The target is the pilus assembly protein PilZ from Gemmobacter.

Target sequence: MLAAVPAVADPRITCRGPEGGHLGAGPACSSLTGLLAGRNVVVTLQLTRDEPQALAGRLIWQTTGGMVSGPIVEVTSADRPLDRRAGERLARGLVQVSDLP

Starting binder sequence: GYLIAAIEMQNGGERFYRRFYFPFRGNQQAEVEVEVEAQVEAQVQATPGQSPEARRILRKILKLAPEERSEFSKIRLTMRFVP

Backbone model:
């Protein structure tokens, strides 16, 4: 048998955020995991703000040339505290702009 | 410096913003403002002073996920350079 079926690669995702943050990294991390399903990447999601009306962070990922930090993305609400959907919006924005392999 | 892009998105009177902070080494002082329908992929037009990098960023951030397109009716985008 000469043909081999490549193993399905799962991403290696680490998520971090400020202690005592409003939403925590969970919602963004869960969304990111879904968005990156099947991709062979090593990625850290680092939250930089986690406040009632602002959630922000960046992706940091491994390349053959070393670690790369992506642009910061920030999600804010003018009128009410953020909910779990803010995590989804953050994760989408991060993947959208981070040029992951 | 930084190139800051901000998207204002509206749903039933609630306003949400998504901001992108890109490291940027140019001296462009131009601002760009675009309003688009969420259901239609926007075309980015060149303006005097607008860099190719700014246009690429605009095209990149104006691509909405299907669920976002169905949730929001209008999107307003601004971009500006912060030294």

All structures and outcomes described here are computed predictions, not measurements.

## Step 1: Arg18Tyr/Glu67Arg

On the binder's second strand, Arg18 lies against target Val73 and Val75 and hydrogen-bonds to the backbone of target Arg89. On its second helix, Glu67 forms a salt bridge with target Arg92.

The double replacement ranks higher than the start and becomes the current lead. Tyr18 keeps the old contacts and also rests against Arg89. Arg67 lies along Arg92 despite their like charges, and binder Leu64 settles onto target Arg92, Gly93 and Gln96. Broader packing may outweigh the lost salt bridge, though neither replacement can be credited alone.

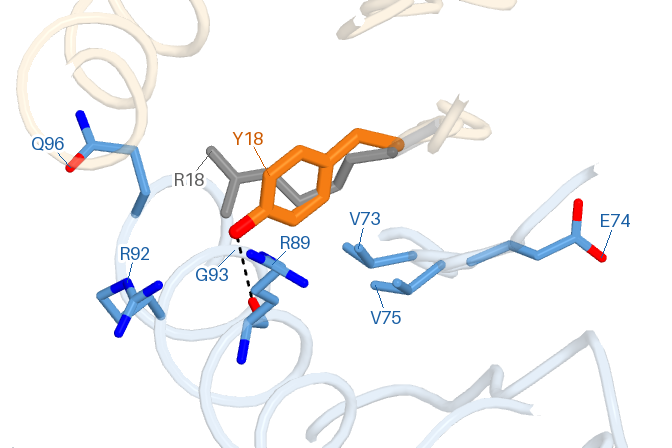
Arg18Tyr near target Val73, Val75 and Arg89, with the old side chain gray, the new one orange and target residues blue. In every panel, a dashed line is a polar contact in that particular model; the text counts only contacts that most of the models share.

## Step 2: Ile61Phe/Glu71Asp

Both positions belong to the binder's second helix, where Ile61 grazes target Val97 and Glu71 pairs with target Arg85 and Arg89.

This variant ranks far lower than the current lead. Phe61 finds no stable contact, and Asp71 pairs only with Arg89. The shorter acid may be unable to span both arginines, or the bulky ring may disturb the helix's seating.

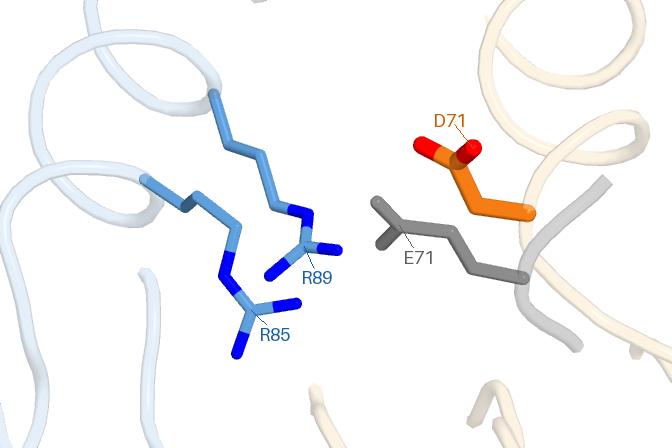
Glu71Asp with target Arg85 and Arg89.

## Step 3: Arg19Lys/Phe20Trp

In the binder's second strand, Arg19 joins target Glu74 through both backbone hydrogen bonding and a salt bridge, while Phe20 sits against target Val73 and Val97.

The result ranks far lower. Lys19 keeps only the backbone pairing. Trp20 still meets both valines, but binder Arg15, Tyr18 and Lys60 lose hydrogen bonds to the target, suggesting that the larger ring may shift the interface.

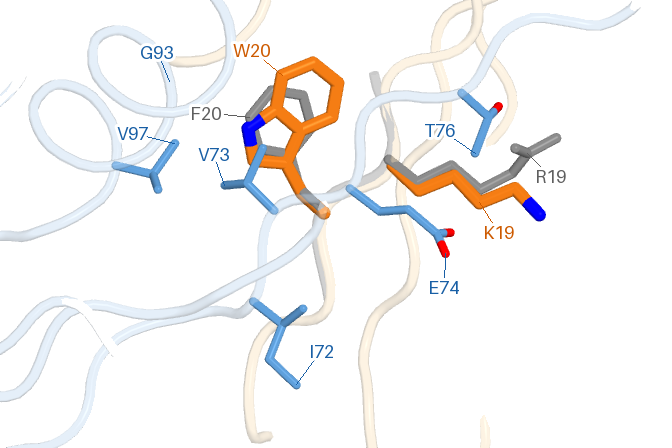
Arg19Lys/Phe20Trp with target Val73, Glu74 and Val97.

## Step 4: Tyr21Arg

Further along that strand, Tyr21 pairs with the backbone of target Ile72 and also leans against that residue.

Arginine here ranks higher and is carried forward. The backbone pairing survives while the packing disappears, so the contacts do not explain the gain. A longer-range attraction to nearby target Glu74 is one possibility.

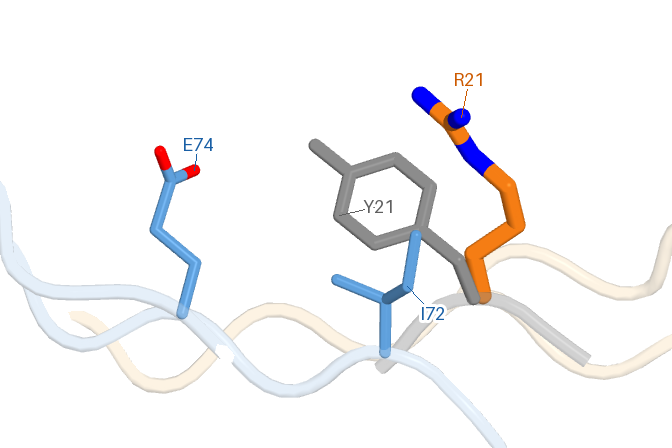
Tyr21Arg beside target Ile72 and Glu74.

## Step 5: Lys60Arg

From the binder's second helix, Lys60 hydrogen-bonds through its backbone to target Gln96 and forms a salt bridge with target Asp99.

Although it preserves the charge, the replacement ranks far lower. Arg60 retains both interactions, adds a hydrogen bond to the Gln96 backbone and touches target Val97. These contacts leave the drop unexplained, and show that a richer contact pattern need not improve a design.

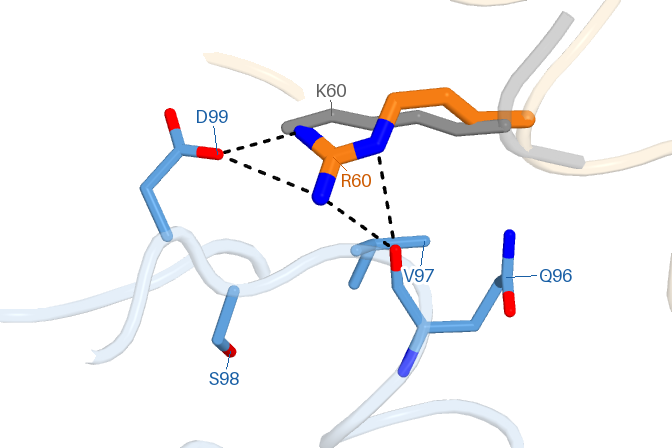
Lys60Arg with target Gln96, Val97 and Asp99.

## Step 6: Tyr18Gln/Arg19Asn

Binder Tyr18 covers target Val73, Val75 and Arg89. Its strand neighbour Arg19 now holds target Glu74 through the backbone alone.

Together the replacements rank far lower. Gln18 keeps the valine contacts and the hydrogen bond to the Arg89 backbone but no longer packs against that arginine, while Asn19 adds a hydrogen bond to Glu74. Binder Arg67 and Glu68 also lose packing, so the aromatic ring may help seat the binder on the target helix.

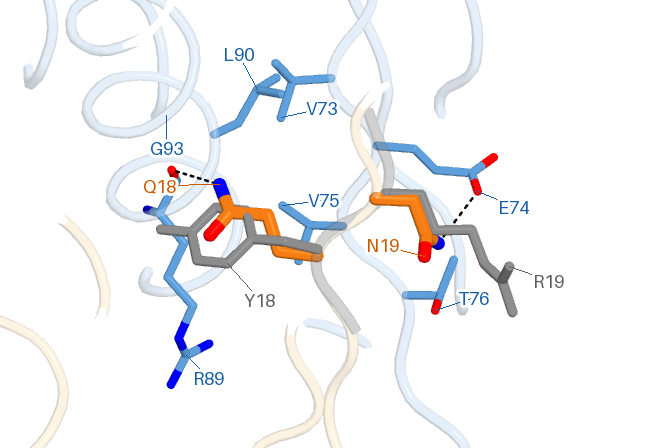
Tyr18Gln/Arg19Asn with target Val73, Glu74, Val75 and Arg89.

## Step 7: Tyr18Lys/Phe20Tyr

These rings project from the same face of the binder strand, Tyr18 onto target Val73, Val75 and Arg89, and Phe20 onto Val73 and Val97.

The variant ranks far lower, and the prediction cannot place it reliably on the target. No new contacts can be read, but a charge and a hydroxyl would plausibly be costly to bury among valines.

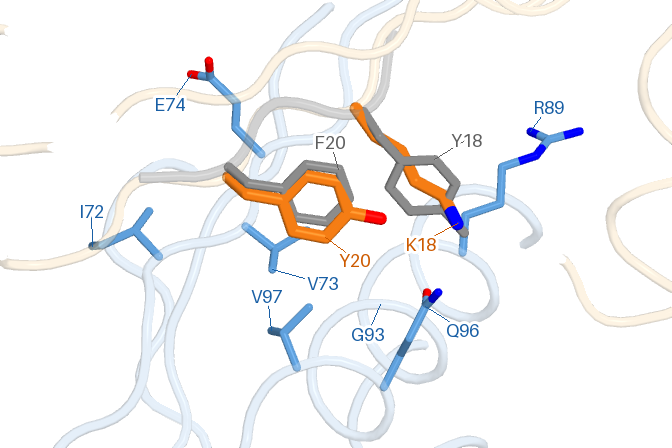
Tyr18Lys/Phe20Tyr with target Val73, Arg89 and Val97.

## Step 8: Lys63Asn

Lys63, in the binder's second helix, makes only glancing contact with target Gln96.

With asparagine the design ranks far lower. Asn63 is similarly peripheral, but binder Arg67 no longer lies against target Arg92. Asparagine is a poor helix former, so the effect may be transmitted through the helix.

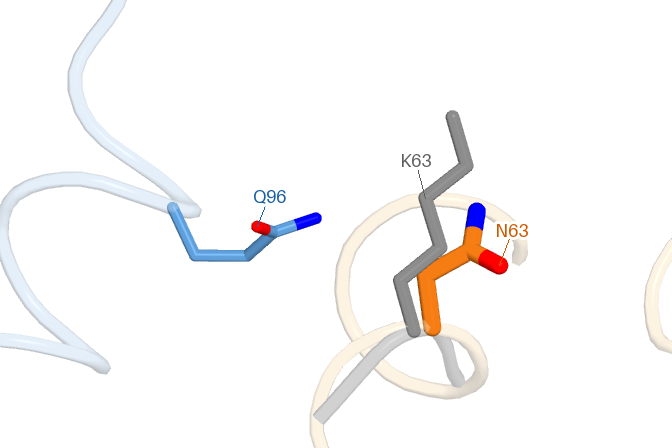
Lys63Asn beside target Gln96.

## Step 9: Arg15Ile/Lys63His

Early in the binder's second strand, Arg15 pairs with and rests on target Ala78, and engages target Asp79 by a backbone hydrogen bond and a salt bridge. Binder Lys63 brushes target Gln96.

This pair ranks far lower. Ile15 keeps Ala78 but loses both links to Asp79, and binder Glu14 and Phe16 switch partners. His63 remains marginal. Either the rearranged strand or a less stable helix could be responsible.

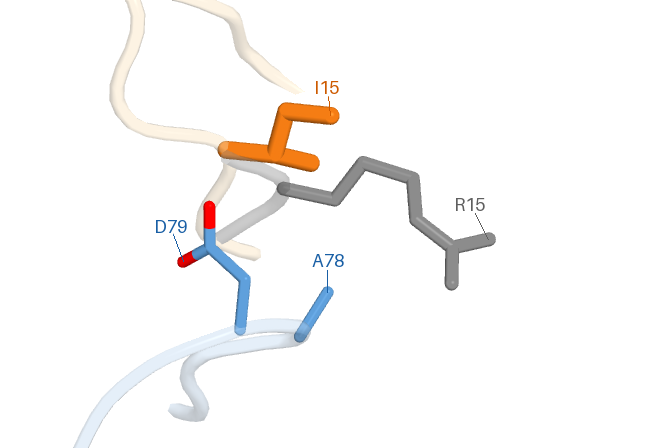
Arg15Ile with target Ala78 and Asp79.

## Step 10: Leu64Gln

Leu64 extends from the binder's second helix onto Arg92, Gly93 and Gln96 of the target helix.

The replacement ranks far lower. Gln64 only skims those residues, and binder Arg67 loses its packing against Arg92. Glycine leaves a shallow hollow on a helix surface, which a nonpolar leucine probably fills better than an amide.

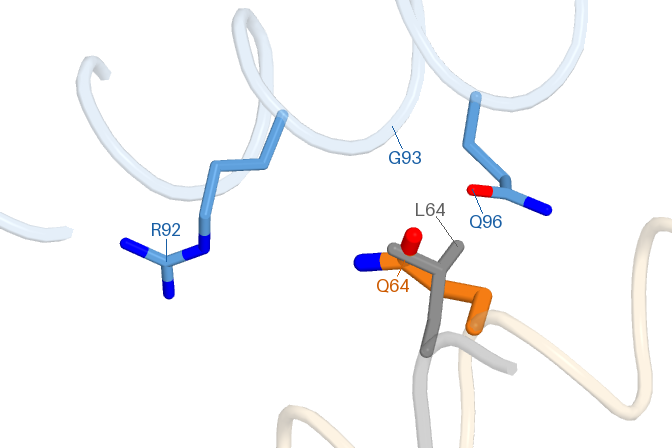
Leu64Gln with target Arg92, Gly93 and Gln96.

## Step 11: Leu64Tyr/Glu68Lys

Binder Leu64 occupies the patch around target Gly93. One turn along, Glu68 lies against target Arg89 and forms salt bridges with it and Arg92.

The design ranks far lower, with no dependable bound arrangement. Tyrosine may be too large for the hollow, and lysine would face positive charges, but the two effects cannot be separated.

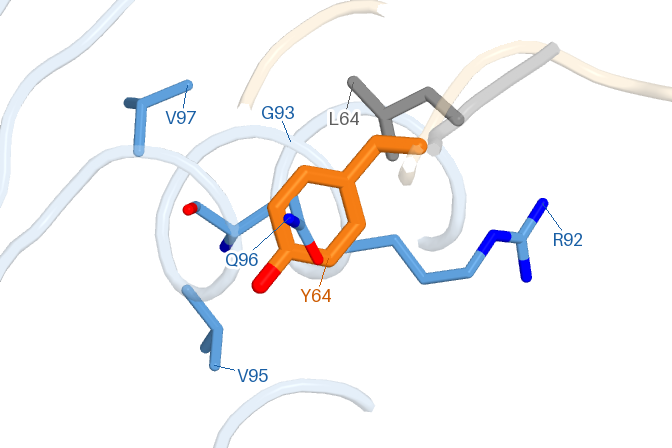
Leu64Tyr laid onto the earlier design's pose, with target Arg92, Gly93 and Gln96.

## Step 12: Phe20Met/Arg21Leu

On the binder strand, Phe20 contacts target Val73 and Val97, and Arg21 pairs with the backbone of target Ile72.

The combination ranks far lower, even though Met20 and Leu21 preserve those contacts. The cause is therefore unclear. Flexible methionine may fit the valines less snugly than a phenyl ring, or the charge at position 21 may matter.

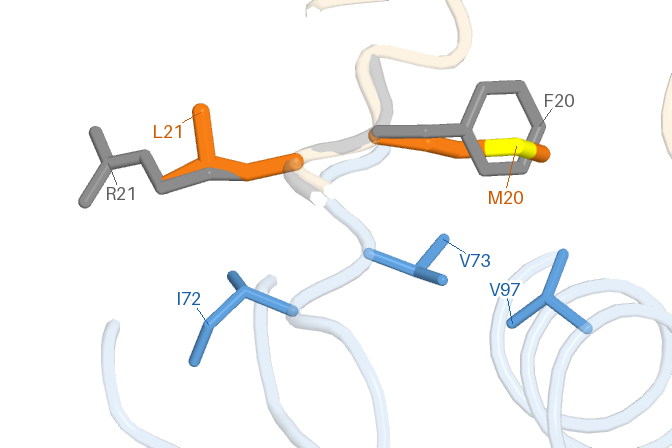
Phe20Met/Arg21Leu with target Ile72, Val73 and Val97.

## Step 13: Glu14Arg/Arg19Asn

Binder Glu14, on the same strand, rests against target Arg80 and forms a salt bridge with it. Binder Arg19 pairs with the backbone of target Glu74.

This variant ranks higher and becomes the current lead. Arg14 stays against Arg80 despite the like charge, and Asn19 adds a hydrogen bond to Glu74. Binder Phe16 gains target Leu82 and binder Lys63 closes onto target Gln96, while binder Tyr18 leaves target Val73. The added contacts may explain the gain, though neither replacement is isolated. The presence of Asn19 here suggests that Tyr18Gln was the greater liability in step 6.

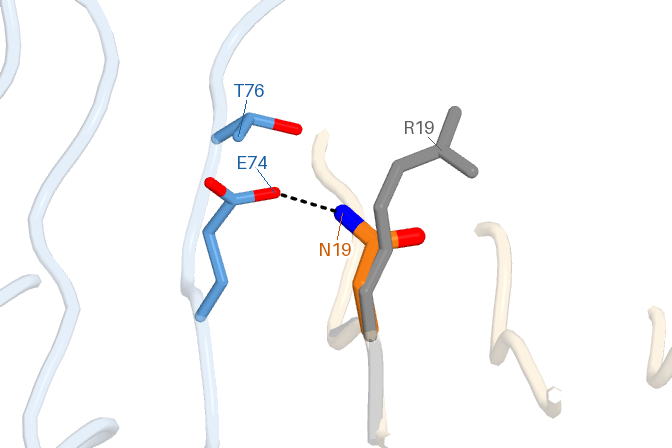
Arg19Asn with target Glu74 and Thr76.

## Step 14: Ala42Pro

Ala42 sits in the binder's first helix and has no persistent contact with the target.

Proline ranks far lower. It makes no stable contact either, although binder Arg15 loses its hydrogen bond to target Asp79 and binder Lys60 gains contact with target Val97. Lacking a backbone amide hydrogen, proline probably distorts the helix and the fold it supports.

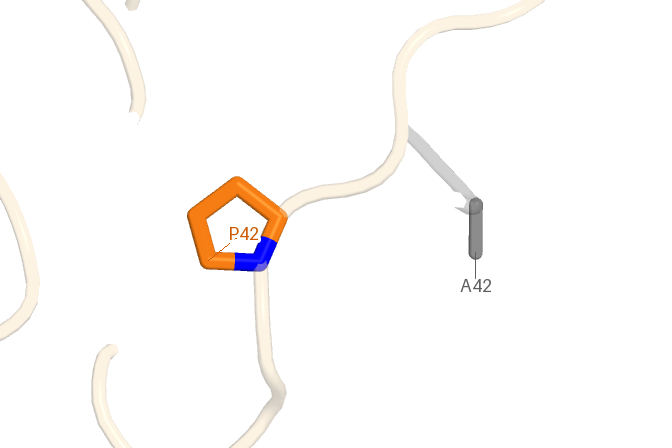
Ala42Pro, with the old binder laid onto the new pose and no target residue near enough to draw.

## Step 15: Asn11Arg/Pro48Leu

Neither Asn11, in the binder's first strand, nor Pro48, in one of its loops, steadily touches the target.

Replacing both gives a design that ranks far lower. The new residues also stay off the interface, yet binder Arg67 loses its packing against target Arg92. Direct contacts offer no explanation, although removing proline could loosen the loop.

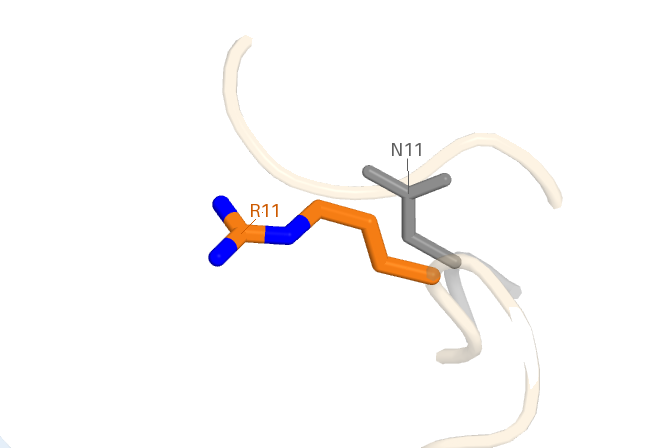
Asn11Arg, with no target residue within drawing range.

## Step 16: Gly26Ser

Gly26 lies in a binder loop without a regular partner on the target.

The serine variant ranks about the same, and the current lead is retained. Ser26 gains no lasting contact, and the loop appears to have room for a small side chain.

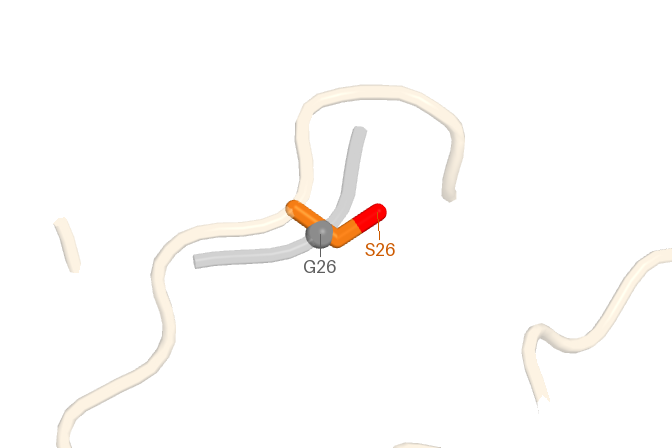
Gly26Ser, with no target residue close enough to show.

## Step 17: Lys63Asn/Phe81Leu

Binder Lys63 now lies against target Gln96, whereas Phe81, in the binder's fourth strand, makes no sustained target contact.

The variant ranks far lower. Asn63 scarcely reaches Gln96, Leu81 stays off the interface, and binder Arg15 loses its hydrogen bond to target Asp79. Step 8 suggests that Lys63Asn could suffice for the drop, although Phe81Leu may also affect the fold.

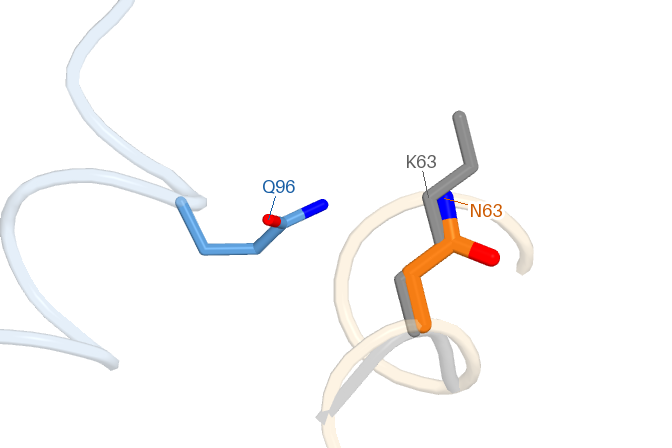
Lys63Asn next to target Gln96.

## Step 18: Asn11Arg

Binder Asn11, on the first strand and outside the interface, is now replaced alone.

The design ranks lower and is set aside. Arg11 finds no steady partner, while binder Arg15, Phe16 and Lys63 lose contacts with target Asp79, Leu82 and Gln96, respectively, pointing to an indirect effect. The drop is smaller than in step 15, suggesting that Pro48Leu carried its own cost.

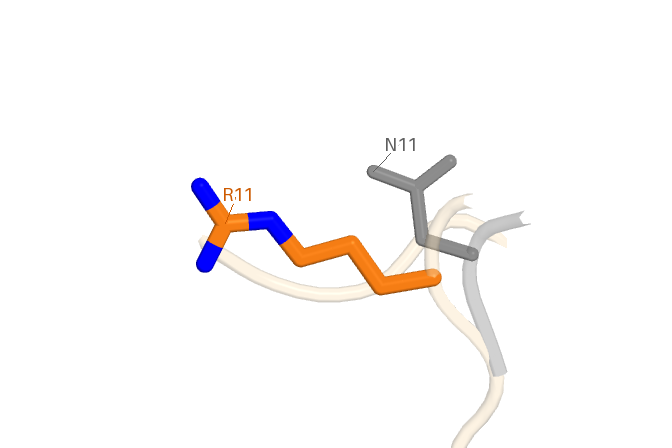
Asn11Arg, with no target residue near enough to appear.

## What the predictions favor

The best design comes from step 13. It carries Glu14Arg/Arg18Tyr/Arg19Asn/Tyr21Arg/Glu67Arg, ranks far higher than the start and has a confidently predicted interface.

Final binder sequence: GYLIAAIEMQNGGRRFYYNFRFPFRGNQQAEVEVEVEAQVEAQVQATPGQSPEARRILRKILKLAPRERSEFSKIRLTMRFVP

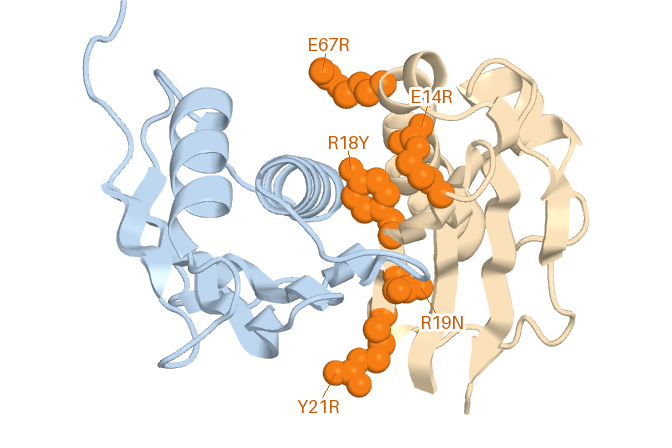
The whole final complex, with the target pale blue, the binder pale orange and side chains that differ from the start as orange spheres.

The predictions favor a binder strand whose backbone, at positions 15, 17, 19 and 21, pairs with target Ala78, Thr76, Glu74 and Ile72. The alternating binder positions supply aromatic packing: Phe16 on target Ser77 and Leu82, Tyr18 on Val75 and Arg89, Phe20 on Val73 and Val97, and Phe22 on Pro71 and Val97. Arginine is preferred to tyrosine at position 21, Arg15 is retained, and Arg14 and Asn19 are favored as a pair.

Against the target helix, they favor a binder helix with leucine at position 64 over target Gly93, lysines at 60 and 63 near target Asp99 and Gln96, and glutamates at 68 and 71 facing target Arg89 and Arg85. Charge matching alone is an incomplete guide, since binder Arg14 and Arg67 both lie against target arginines.

They disfavor glutamine at binder position 64, asparagine at 63 and even arginine at 60. Every combination that replaces Tyr18, Phe20, Glu68 or Glu71 also ranks far lower. Away from the interface, the predictions favor keeping binder Asn11 and Pro48 and avoiding proline within the first helix.